Mutating an antibody Fv against a peptidase M15C domain-containing protein

The target, a peptidase M15C domain-containing protein or one domain of it: MGFKFSERSKSRMAGVHPELVLVFHEALAVSPIDFGIPEHGGLRSAEEQYSLFLDNKSKADGYNKLSNHQSGNALDFYAYLNGAASWDKVHLAMVAATILSTAARLKEQGKISISIRWGGTFGNKGRSFHGWDYPHMEVIS

The starting antibody: VH: QVQLQESGPGLVKPSETLSLTCTVSGFSLKKSLVHWVRQAPGKGLEWLGVIKGATDTTYNTPFTSRLTISVDTSKNQFSLKLSSVTAADTAVYYCARTGPPGMDHWGQGTLVTVSS VL: EIVLTQSPDFQSVTPKEKVTITCRASQSVDKNLHWYQQKPDQSPKLLIKHASELESGIPSRFSGSGSGTDFTLTINSLEAEDAATYYCQQNYSDSLTFGQGTKLEIK

Structure prediction before any mutation:
């Protein structure tokens, strides 16, 4: 049975790159784990990004160093199971694999033109899956 | 009406600790990026350090062994302590806030003289 | 450490002239460069943020340009009240630095 985003998750995707949003909807429909969009997980204003920086939740201050969330080129996600949000790396990796494989399929079908990158590959030039930002997806092309 | 005001003794003896307080109003220190900057007489501006979100400090490299910046959120104050002072530490000391991207509000400054 | 070198150190200028002050960074700071004005016995005042954005309340005769390593502050038609020392400042790195300052005096 396919999952669907709540109205809250849909509103959090407002203003995000439409092809990235399509990938997330299609991935959720076939995902083995339910997942949602956290607060601040979509489009961010400079002011919102600065607040996250001040709370030590981001290294980008939103003015001098920009986040891909500010251009609508990123989405965050959390896994949802057993009635609760999960930030467990195993759960996030299962969701990420579903999102990445869905993007590859949609691109092969000509339904999207973008490529995406997962934050679980950040660092070590993407050579390991111990990256520092497991809940993060972004457009790279 | 963001305001910052420096206070503390104007005279400090060599080898002692310089201690200053900046009292703020119109913003929250927990949601801020606030700095200490000094200016020796007739010289340029020298950044000393910053405290982010009332918790995370970064100090200018020459001062890392002597400088402490701390916050008392209940008094709307953040402080500077500079140990083992010499005459080279004689300066006007400013506190300032980042309104991103730059430092948009400054205190009036307080002169500290290091002299026997 | 990112060193900011201003030029000139000092300039004697005539009212109504166009004045140009430069700031050169020892490495790229992208657009993370800001300009301050300091009048005698006063605190510094933010003029230009993010290389070229005029701070609210600053007269339009002030402008900034540049990115990377080379930056310029321009005063299009100097007024007597603009006699001051001008500083550039970068916050590209976690260790903030100021330029050495440029003092403008009125002839």
């Amino acid at each position: 049975m396919g999952f669907k985003f709540s109205e809250r998750s849909k509103s959090r995707m407002a203003g995000v790159h439409p092809e990235l949003v399509l990938v997330f909807h299609e991935a959720l429909a076939v995902s083995p784990i339910d997942f949602g969009i956290p607060e601040h997980g979509g489009l961010r204003s400079a002011e919102e990004q600065y607040s996250l920086f001040l709370d030590n939740k981001s290294k980008a201050d939103g003015y001098n160093k920009l986040s891909n969330h500010q251009s609508g080129n990123a989405l965050d996600f959390y896994a949802y199971l057993n009635g609760a949000a999960s930030w467990d790396k195993v759960h996030l990796a299962m969701v990420a694999a579903t999102i990445l494989s869905t993007a590859a399929r949609l691109k092969e079908q000509g339904k999207i033109s973008i490529s995406i990158r997962w934050g679980g590959t950040f660092g070590n030039k993407g050579r390991s899956f111990h990256g520092w930002d497991y809940p993060h997806m972004e457009v790279i092309s | 009406q963001v305001q910052l005001q420096e206070s503390g003794p104007g005279l400090v003896k060599p080898s002692e600790t310089l201690s200053l307080t900046c009292t703020v109003s119109g913003f929250s220190l927990k949601k801020s990026l606030v700095h200490w900057v000094r200016q020796a007489p007739g010289k340029g501006l020298e950044w000393l350090g910053v405290i982010k979100g009332a918790t995370d400090t970064t100090y200018n490299t020459p001062f890392t062994s002597r400088l402490t910046i701390s916050v008392d959120t209940s008094k709307n104050q953040f402080s500077l302590k500079l140990s083992s002072v010499t005459a080279a530490d004689t300066a006007v000391y400013y506190c300032a806030r980042t309104g991103p991207p730059g430092m948009d509000h400054w205190g009036q400054g307080t002169l500290v003289t290091v002299s026997s | 450490e990112i060193v900011l070198t201003q030029s000139p150190d000092f300039q004697s200028v005539t009212p109504k002239e166009k004045v140009t002050i430069t700031c050169r960074a020892s490495q790229s700071v992208d657009k993370n460069l800001h300009w301050y004005q300091q009048k005698p016995d006063q605190s510094p005042k933010l003029l230009i943020k993010h290389a070229s954005e005029l701070e609210s309340g600053i007269p339009s005769r002030f402008s900034g340009s540049g990115s990377g390593t080379d930056f310029t502050l321009t005063i299009n038609s100097l007024e007597a009240e603009d006699a001051a020392t001008y500083y550039c400042q970068q916050n590209y790195s976690d260790s903030l630095t100021f330029g050495q300052g440029t003092k403008l005096e009125i002839k």

The target site comprises helical residues Y50, F53 and L54 and loop residues N56, Y63 and N64. At the start, heavy K52 lies against target F53 and L54 and hydrogen bonds to N56 and the F53 backbone. Heavy D56 also bonds to target N56, while heavy P100 rests on target Y50 and Y63. Light N32 sits against target N64 and hydrogen bonds to its backbone.

Antibody residues are marked heavy or light and numbered sequentially along each chain. All structures and binding outcomes here are computed predictions, not measurements. Each round mutates the baseline, meaning the best design so far.

Round 1. What happens to binding if we go with heavy P100→V / light N32→I?

Result: Predicted binding gets weaker, so the baseline stays. Heavy P100 in CDR-H3 meets target Y50 and Y63, and light N32 in CDR-L1 meets target N64. Valine removes proline's backbone constraint, and isoleucine's side chain cannot hydrogen bond. The variant has no reliable pose, and neither mutation can be blamed separately.

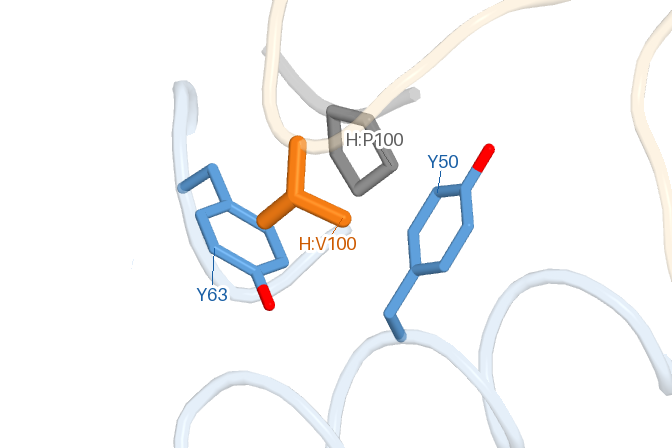
Heavy P100→V is overlaid on the earlier pose near target Y50 and Y63, with the old side chain gray, the new one orange and target residues blue. These views use one predicted model apiece and draw its polar contacts as dashes; only those that persist from model to model count as bonds in the text.

Round 2. Is light N91→D predicted to be an improvement on the baseline?

Result: Yes, an improvement, and it is carried forward. The CDR-L3 asparagine only grazes target N64, whereas aspartate hydrogen bonds to it. A carboxylate is a strong acceptor of nearly the same size, which plausibly makes it a better partner for the target's amide.

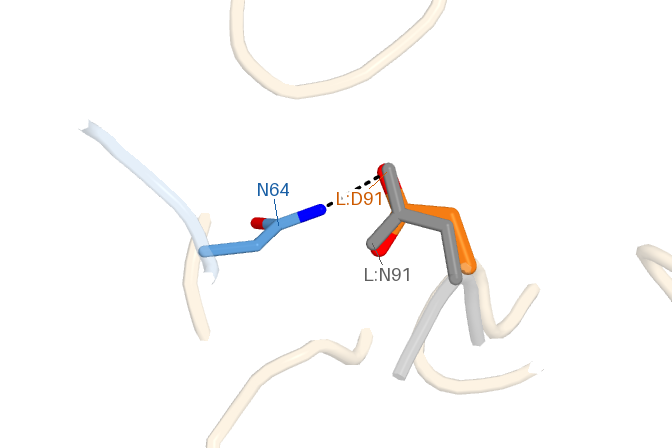
Light N91→D is shown with target N64.

Round 3. Is heavy K52→M / light N32→E likely to hurt the interaction?

Result: Yes, it is predicted to hurt badly, and both are dropped. Heavy K52 in CDR-H2 lies along target F53 and L54 and bonds to N56. Methionine keeps a long, flexible chain but lacks the donor at its tip. Glutamate adds length and charge where light N32 touches target N64. Either could explain why the variant cannot be placed confidently.

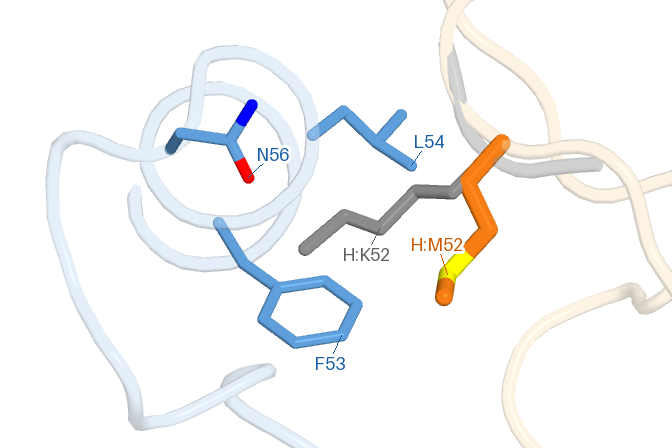
Heavy K52→M is overlaid on the earlier pose near target F53, L54 and N56.

Round 4. What happens to binding with heavy L33→F?

Result: Modelled binding weakens, and leucine stays. This CDR-H1 leucine lightly brushes target Y50, F53 and L54. Phenylalanine settles against target Y50, D61, Y63 and N64, but with the antibody in a different pose. The larger ring may not fit the original arrangement, and its new contacts bring no net gain.

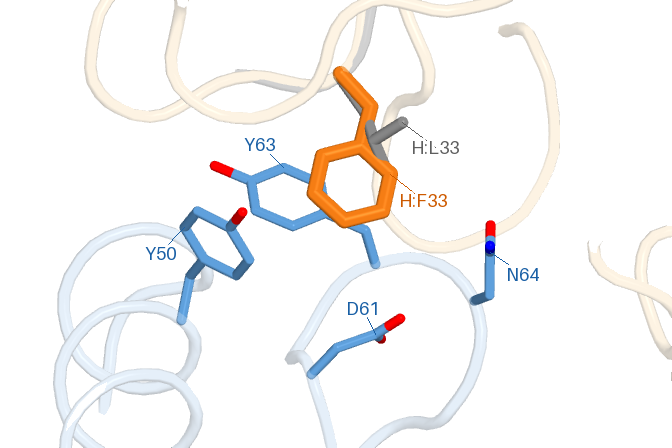
Heavy L33→F is shown with target Y50, D61, Y63 and N64, the old antibody overlaid on the new pose.

Round 5. Would heavy A54→G be expected to improve on the baseline?

Result: No, the prediction is roughly equal, and alanine stays. Neither residue at this CDR-H2 position keeps steady contact with the target, so the methyl group seems to contribute little.

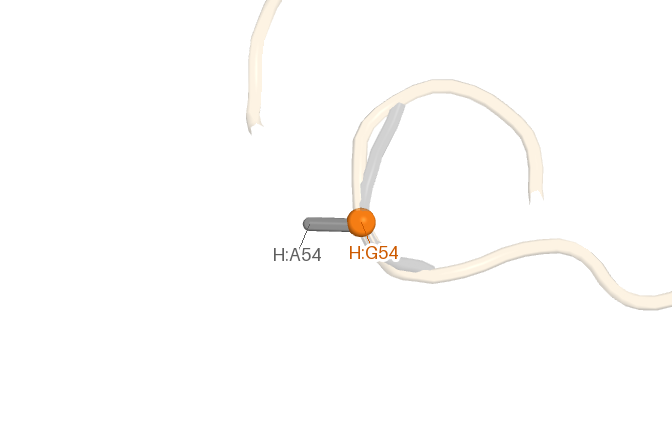
Heavy A54→G is shown, with no target residue close enough to draw.

Round 6. Is heavy K31→N / light D91→S likely to harm the interaction?

Result: Yes, the predicted harm is large, and the baseline holds. Heavy K31 in CDR-H1 only skims target L54, while light D91 hydrogen bonds to target N64. Serine is shorter and uncharged, so it may fail to keep that bond. No dependable pose emerges to show this, and the heavy mutation may contribute too.

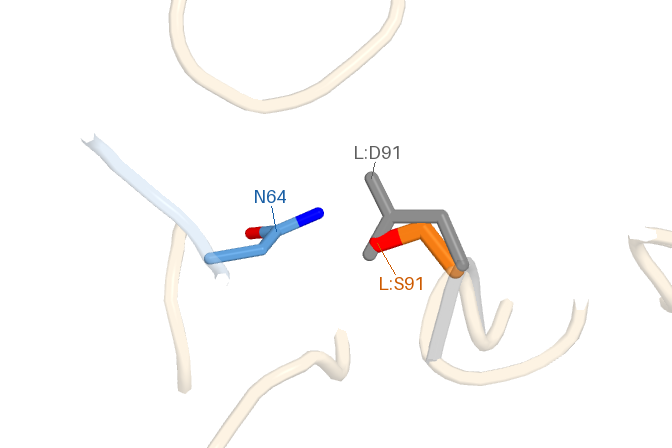
Light D91→S is overlaid on the earlier pose near target N64.

Round 7. What happens to binding if we try heavy L33→Y / heavy G53→E?

Result: Predicted binding gets much weaker, and neither is kept. Heavy L33 sits at the edge of contact with target Y50, F53 and L54, as heavy G53 in CDR-H2 does with L54. The variant finds no convincing pose. Both mutations add bulk beside the helix, and glutamate brings charge near a hydrophobic residue, so crowding or a chemical mismatch is plausible.

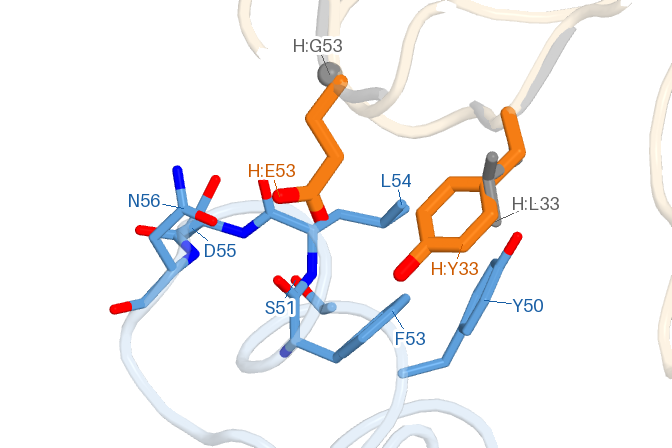
Heavy L33→Y / heavy G53→E is overlaid on the earlier pose near target Y50, S51, F53, L54, D55 and N56.

Round 8. Is the light H50→Y variant predicted to improve on the baseline?

Result: No, it is a large step backward, and histidine stays. Light H50 in CDR-L2 leans on target Y63 and hydrogen bonds to its backbone and to target N64. Tyrosine is also aromatic and polar, but its hydroxyl lies farther out than histidine's nitrogens. That geometry may not suit this loop, though the variant's pose is uncertain.

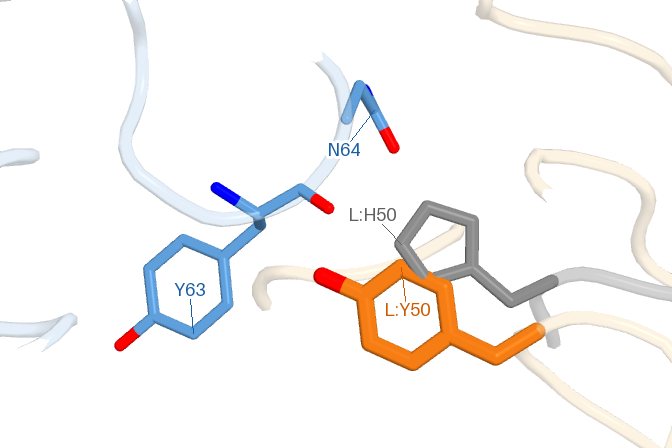
Light H50→Y is shown with target Y63 and N64.

Round 9. Is heavy T55→V / heavy D56→S likely to hurt the interaction?

Result: Yes, the predicted loss is severe, and both are discarded. In this baseline, these CDR-H2 residues make only faint contact with target N56. The variant loses a hydroxyl at one position and a negative charge at the other, and has no trustworthy pose. Such marginal contacts do not explain so large a loss.

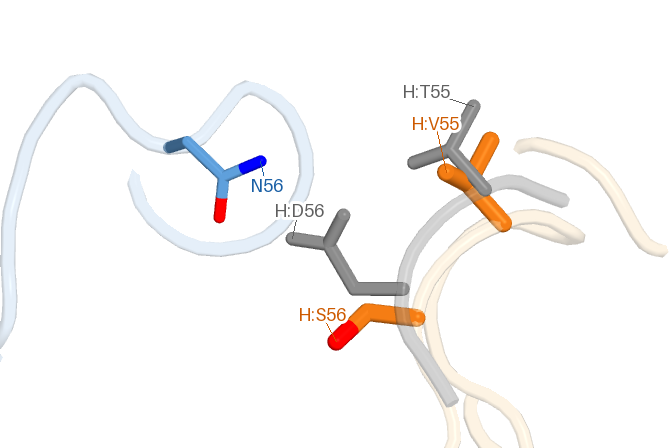
Heavy T55→V / heavy D56→S is shown with target N56.

Round 10. What happens to binding if we choose heavy L33→I?

Result: Computed binding falls sharply, so leucine remains. Leucine only brushes target Y50, F53 and L54, yet its isomer leaves the antibody without a reliable pose. Isoleucine branches closer to the backbone. Taken with the phenylalanine result, this suggests that the position needs a particular shape as well as a nonpolar side chain.

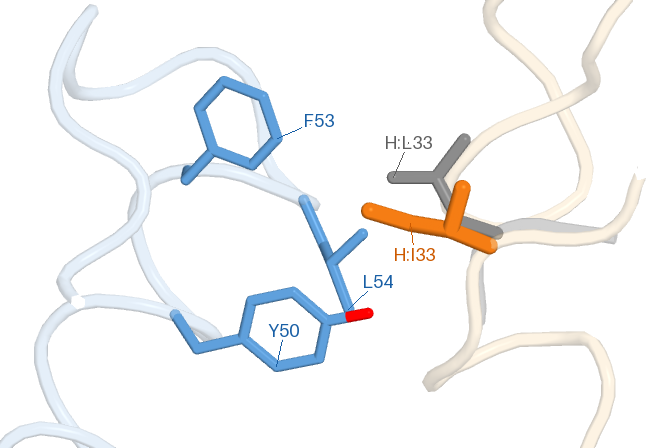
Heavy L33→I is shown with target Y50, F53 and L54.

Round 11. Is heavy P100→A predicted to be an improvement?

Result: No, it is a major setback, and proline stays. Its ring nestles against target Y50 and Y63, a common pairing of proline with aromatic residues. Alanine offers less surface and a freer backbone, and either could be why the variant cannot be positioned with confidence.

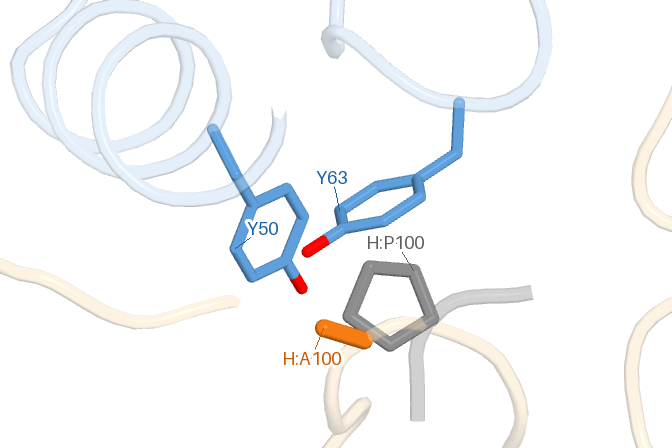
Heavy P100→A is shown with target Y50 and Y63.

Round 12. Would heavy P100→L be likely to hurt the interaction?

Result: Yes, predicted binding suffers greatly, and the baseline is unchanged. Leucine could offer target Y50 and Y63 more hydrophobic surface than proline does, yet no credible pose results. Small size is therefore probably not the whole explanation for alanine's outcome.

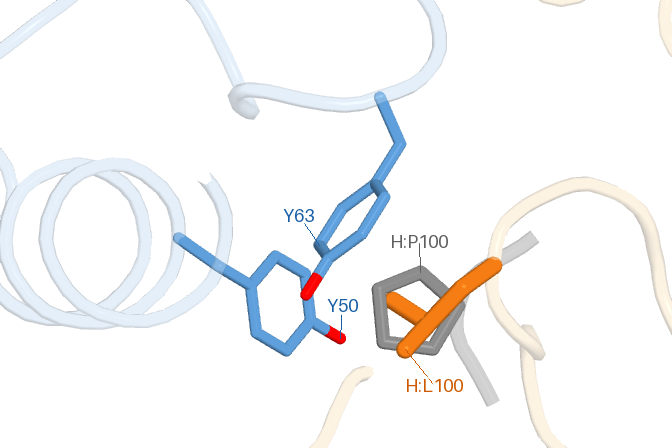
Heavy P100→L is shown with target Y50 and Y63.

Round 13. What happens to binding if we go with heavy K30→S / light N32→V?

Result: Predicted binding improves greatly, and both join light D91 in the baseline. Heavy position 30 in CDR-H1 has no steady target contact before or after. Light V32 rests against target N64 as asparagine did, and light D91 gains a backbone hydrogen bond to N64. Compact, nonpolar valine may help seat that target residue, but an indirect effect of heavy S30 cannot be excluded.

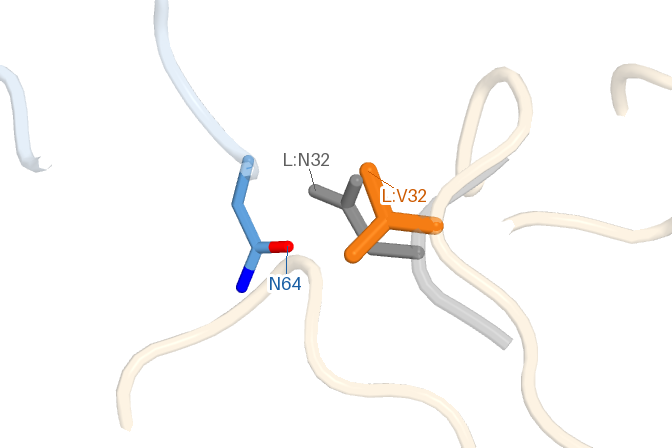
Light N32→V is shown with target N64.

Round 14. Is heavy S32→D / light Y92→R expected to improve on the baseline?

Result: No, it is a large predicted step backward, and neither is kept. In CDR-H1, serine grazes target L54, while aspartate grazes Y50 as well. In CDR-L3, tyrosine has no steady contact, while arginine just reaches target N64 and K65. Light D91 also gains packing against N64. Aspartate near a hydrophobic patch or arginine near a lysine could be costly, but these slight contacts do not settle the cause.

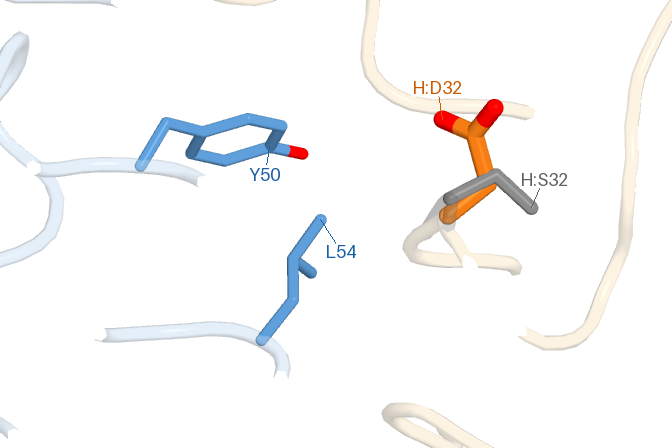
Heavy S32→D is shown with target Y50 and L54.

Round 15. Is heavy P100→M likely to harm the interaction?

Result: Yes, the modelled damage is large, and proline is retained. Flexible methionine might mould itself to target Y50 and Y63, where proline sits, but it yields no dependable pose. With small, branched and flexible replacements all faring poorly, proline's ring shape or its hold on the loop probably matters.

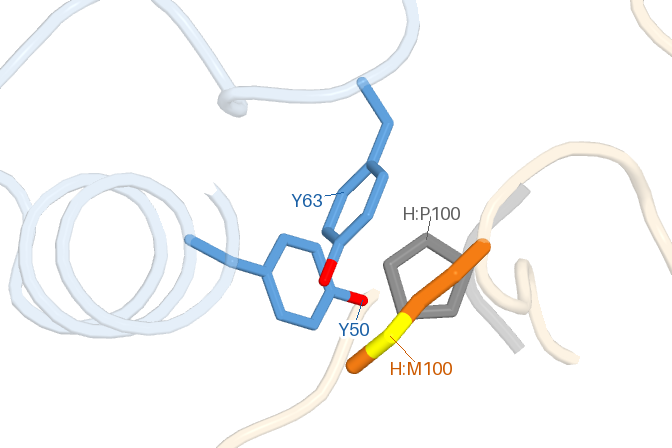
Heavy P100→M is shown with target Y50 and Y63.

Round 16. What happens to binding with heavy T98→F / light H50→F?

Result: Predicted binding gets far weaker, and both are dropped. Heavy T98 in CDR-H3 scarcely reaches target Y50, and a bulky ring may crowd that spot. Light H50 lies against target Y63 and hydrogen bonds to N64, a bond that phenylalanine's side chain cannot make. The variant's pose is unresolved, and the two effects cannot be separated.

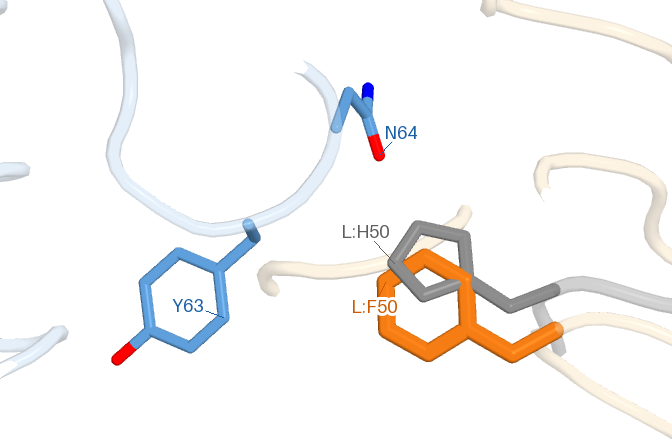
Light H50→F is shown with target Y63 and N64.

The best design overall comes from round 13 and carries heavy K30→S / light N32→V / light N91→D. It is predicted to bind far better than the start, with moderate confidence in the modelled interface.

Its sequence: VH: QVQLQESGPGLVKPSETLSLTCTVSGFSLSKSLVHWVRQAPGKGLEWLGVIKGATDTTYNTPFTSRLTISVDTSKNQFSLKLSSVTAADTAVYYCARTGPPGMDHWGQGTLVTVSS VL: EIVLTQSPDFQSVTPKEKVTITCRASQSVDKVLHWYQQKPDQSPKLLIKHASELESGIPSRFSGSGSGTDFTLTINSLEAEDAATYYCQQDYSDSLTFGQGTKLEIK

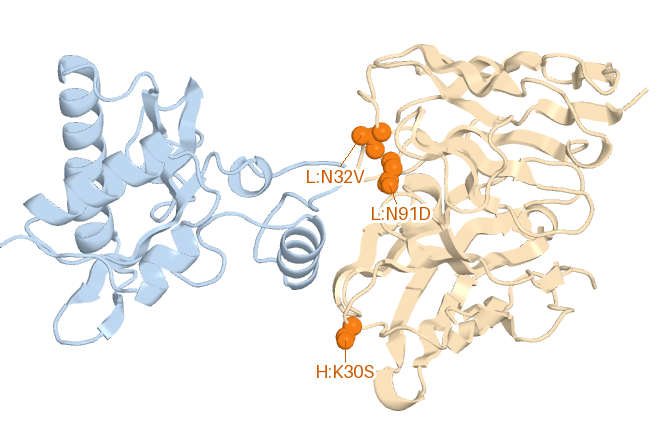
The whole final complex is shown with the target pale blue, the antibody pale orange and the side chains that differ from the start as orange spheres.

Around target N64, the predictions favor closely fitted hydrogen bonding partners: aspartate at light 91 and histidine at light 50, which also rests on target Y63. Compact valine at light 32 completes the patch, though its benefit appears only together with heavy S30.

Against the target's tyrosines, they favor nonpolar side chains of specific shape. Heavy P100 meets target Y50 and Y63, heavy L33 meets Y50, and heavy P101, which no round varies, meets Y63. Elsewhere, heavy K52 supplies a long chain over target F53 and L54 and a donor for N56 and the F53 backbone, while heavy D56 also bonds to N56. Keeping that lysine and aspartate looks prudent, although each is mutated only in a pair.

The predictions argue against replacing heavy P100, swapping heavy L33 for isoleucine or an aromatic residue, and enlarging the ring at light 50. Paired mutations also caution, less firmly, against adding bulk or negative charge beside the target helix. Matching shape and well-placed hydrogen bonds appear to count for more here than simply touching more of the target.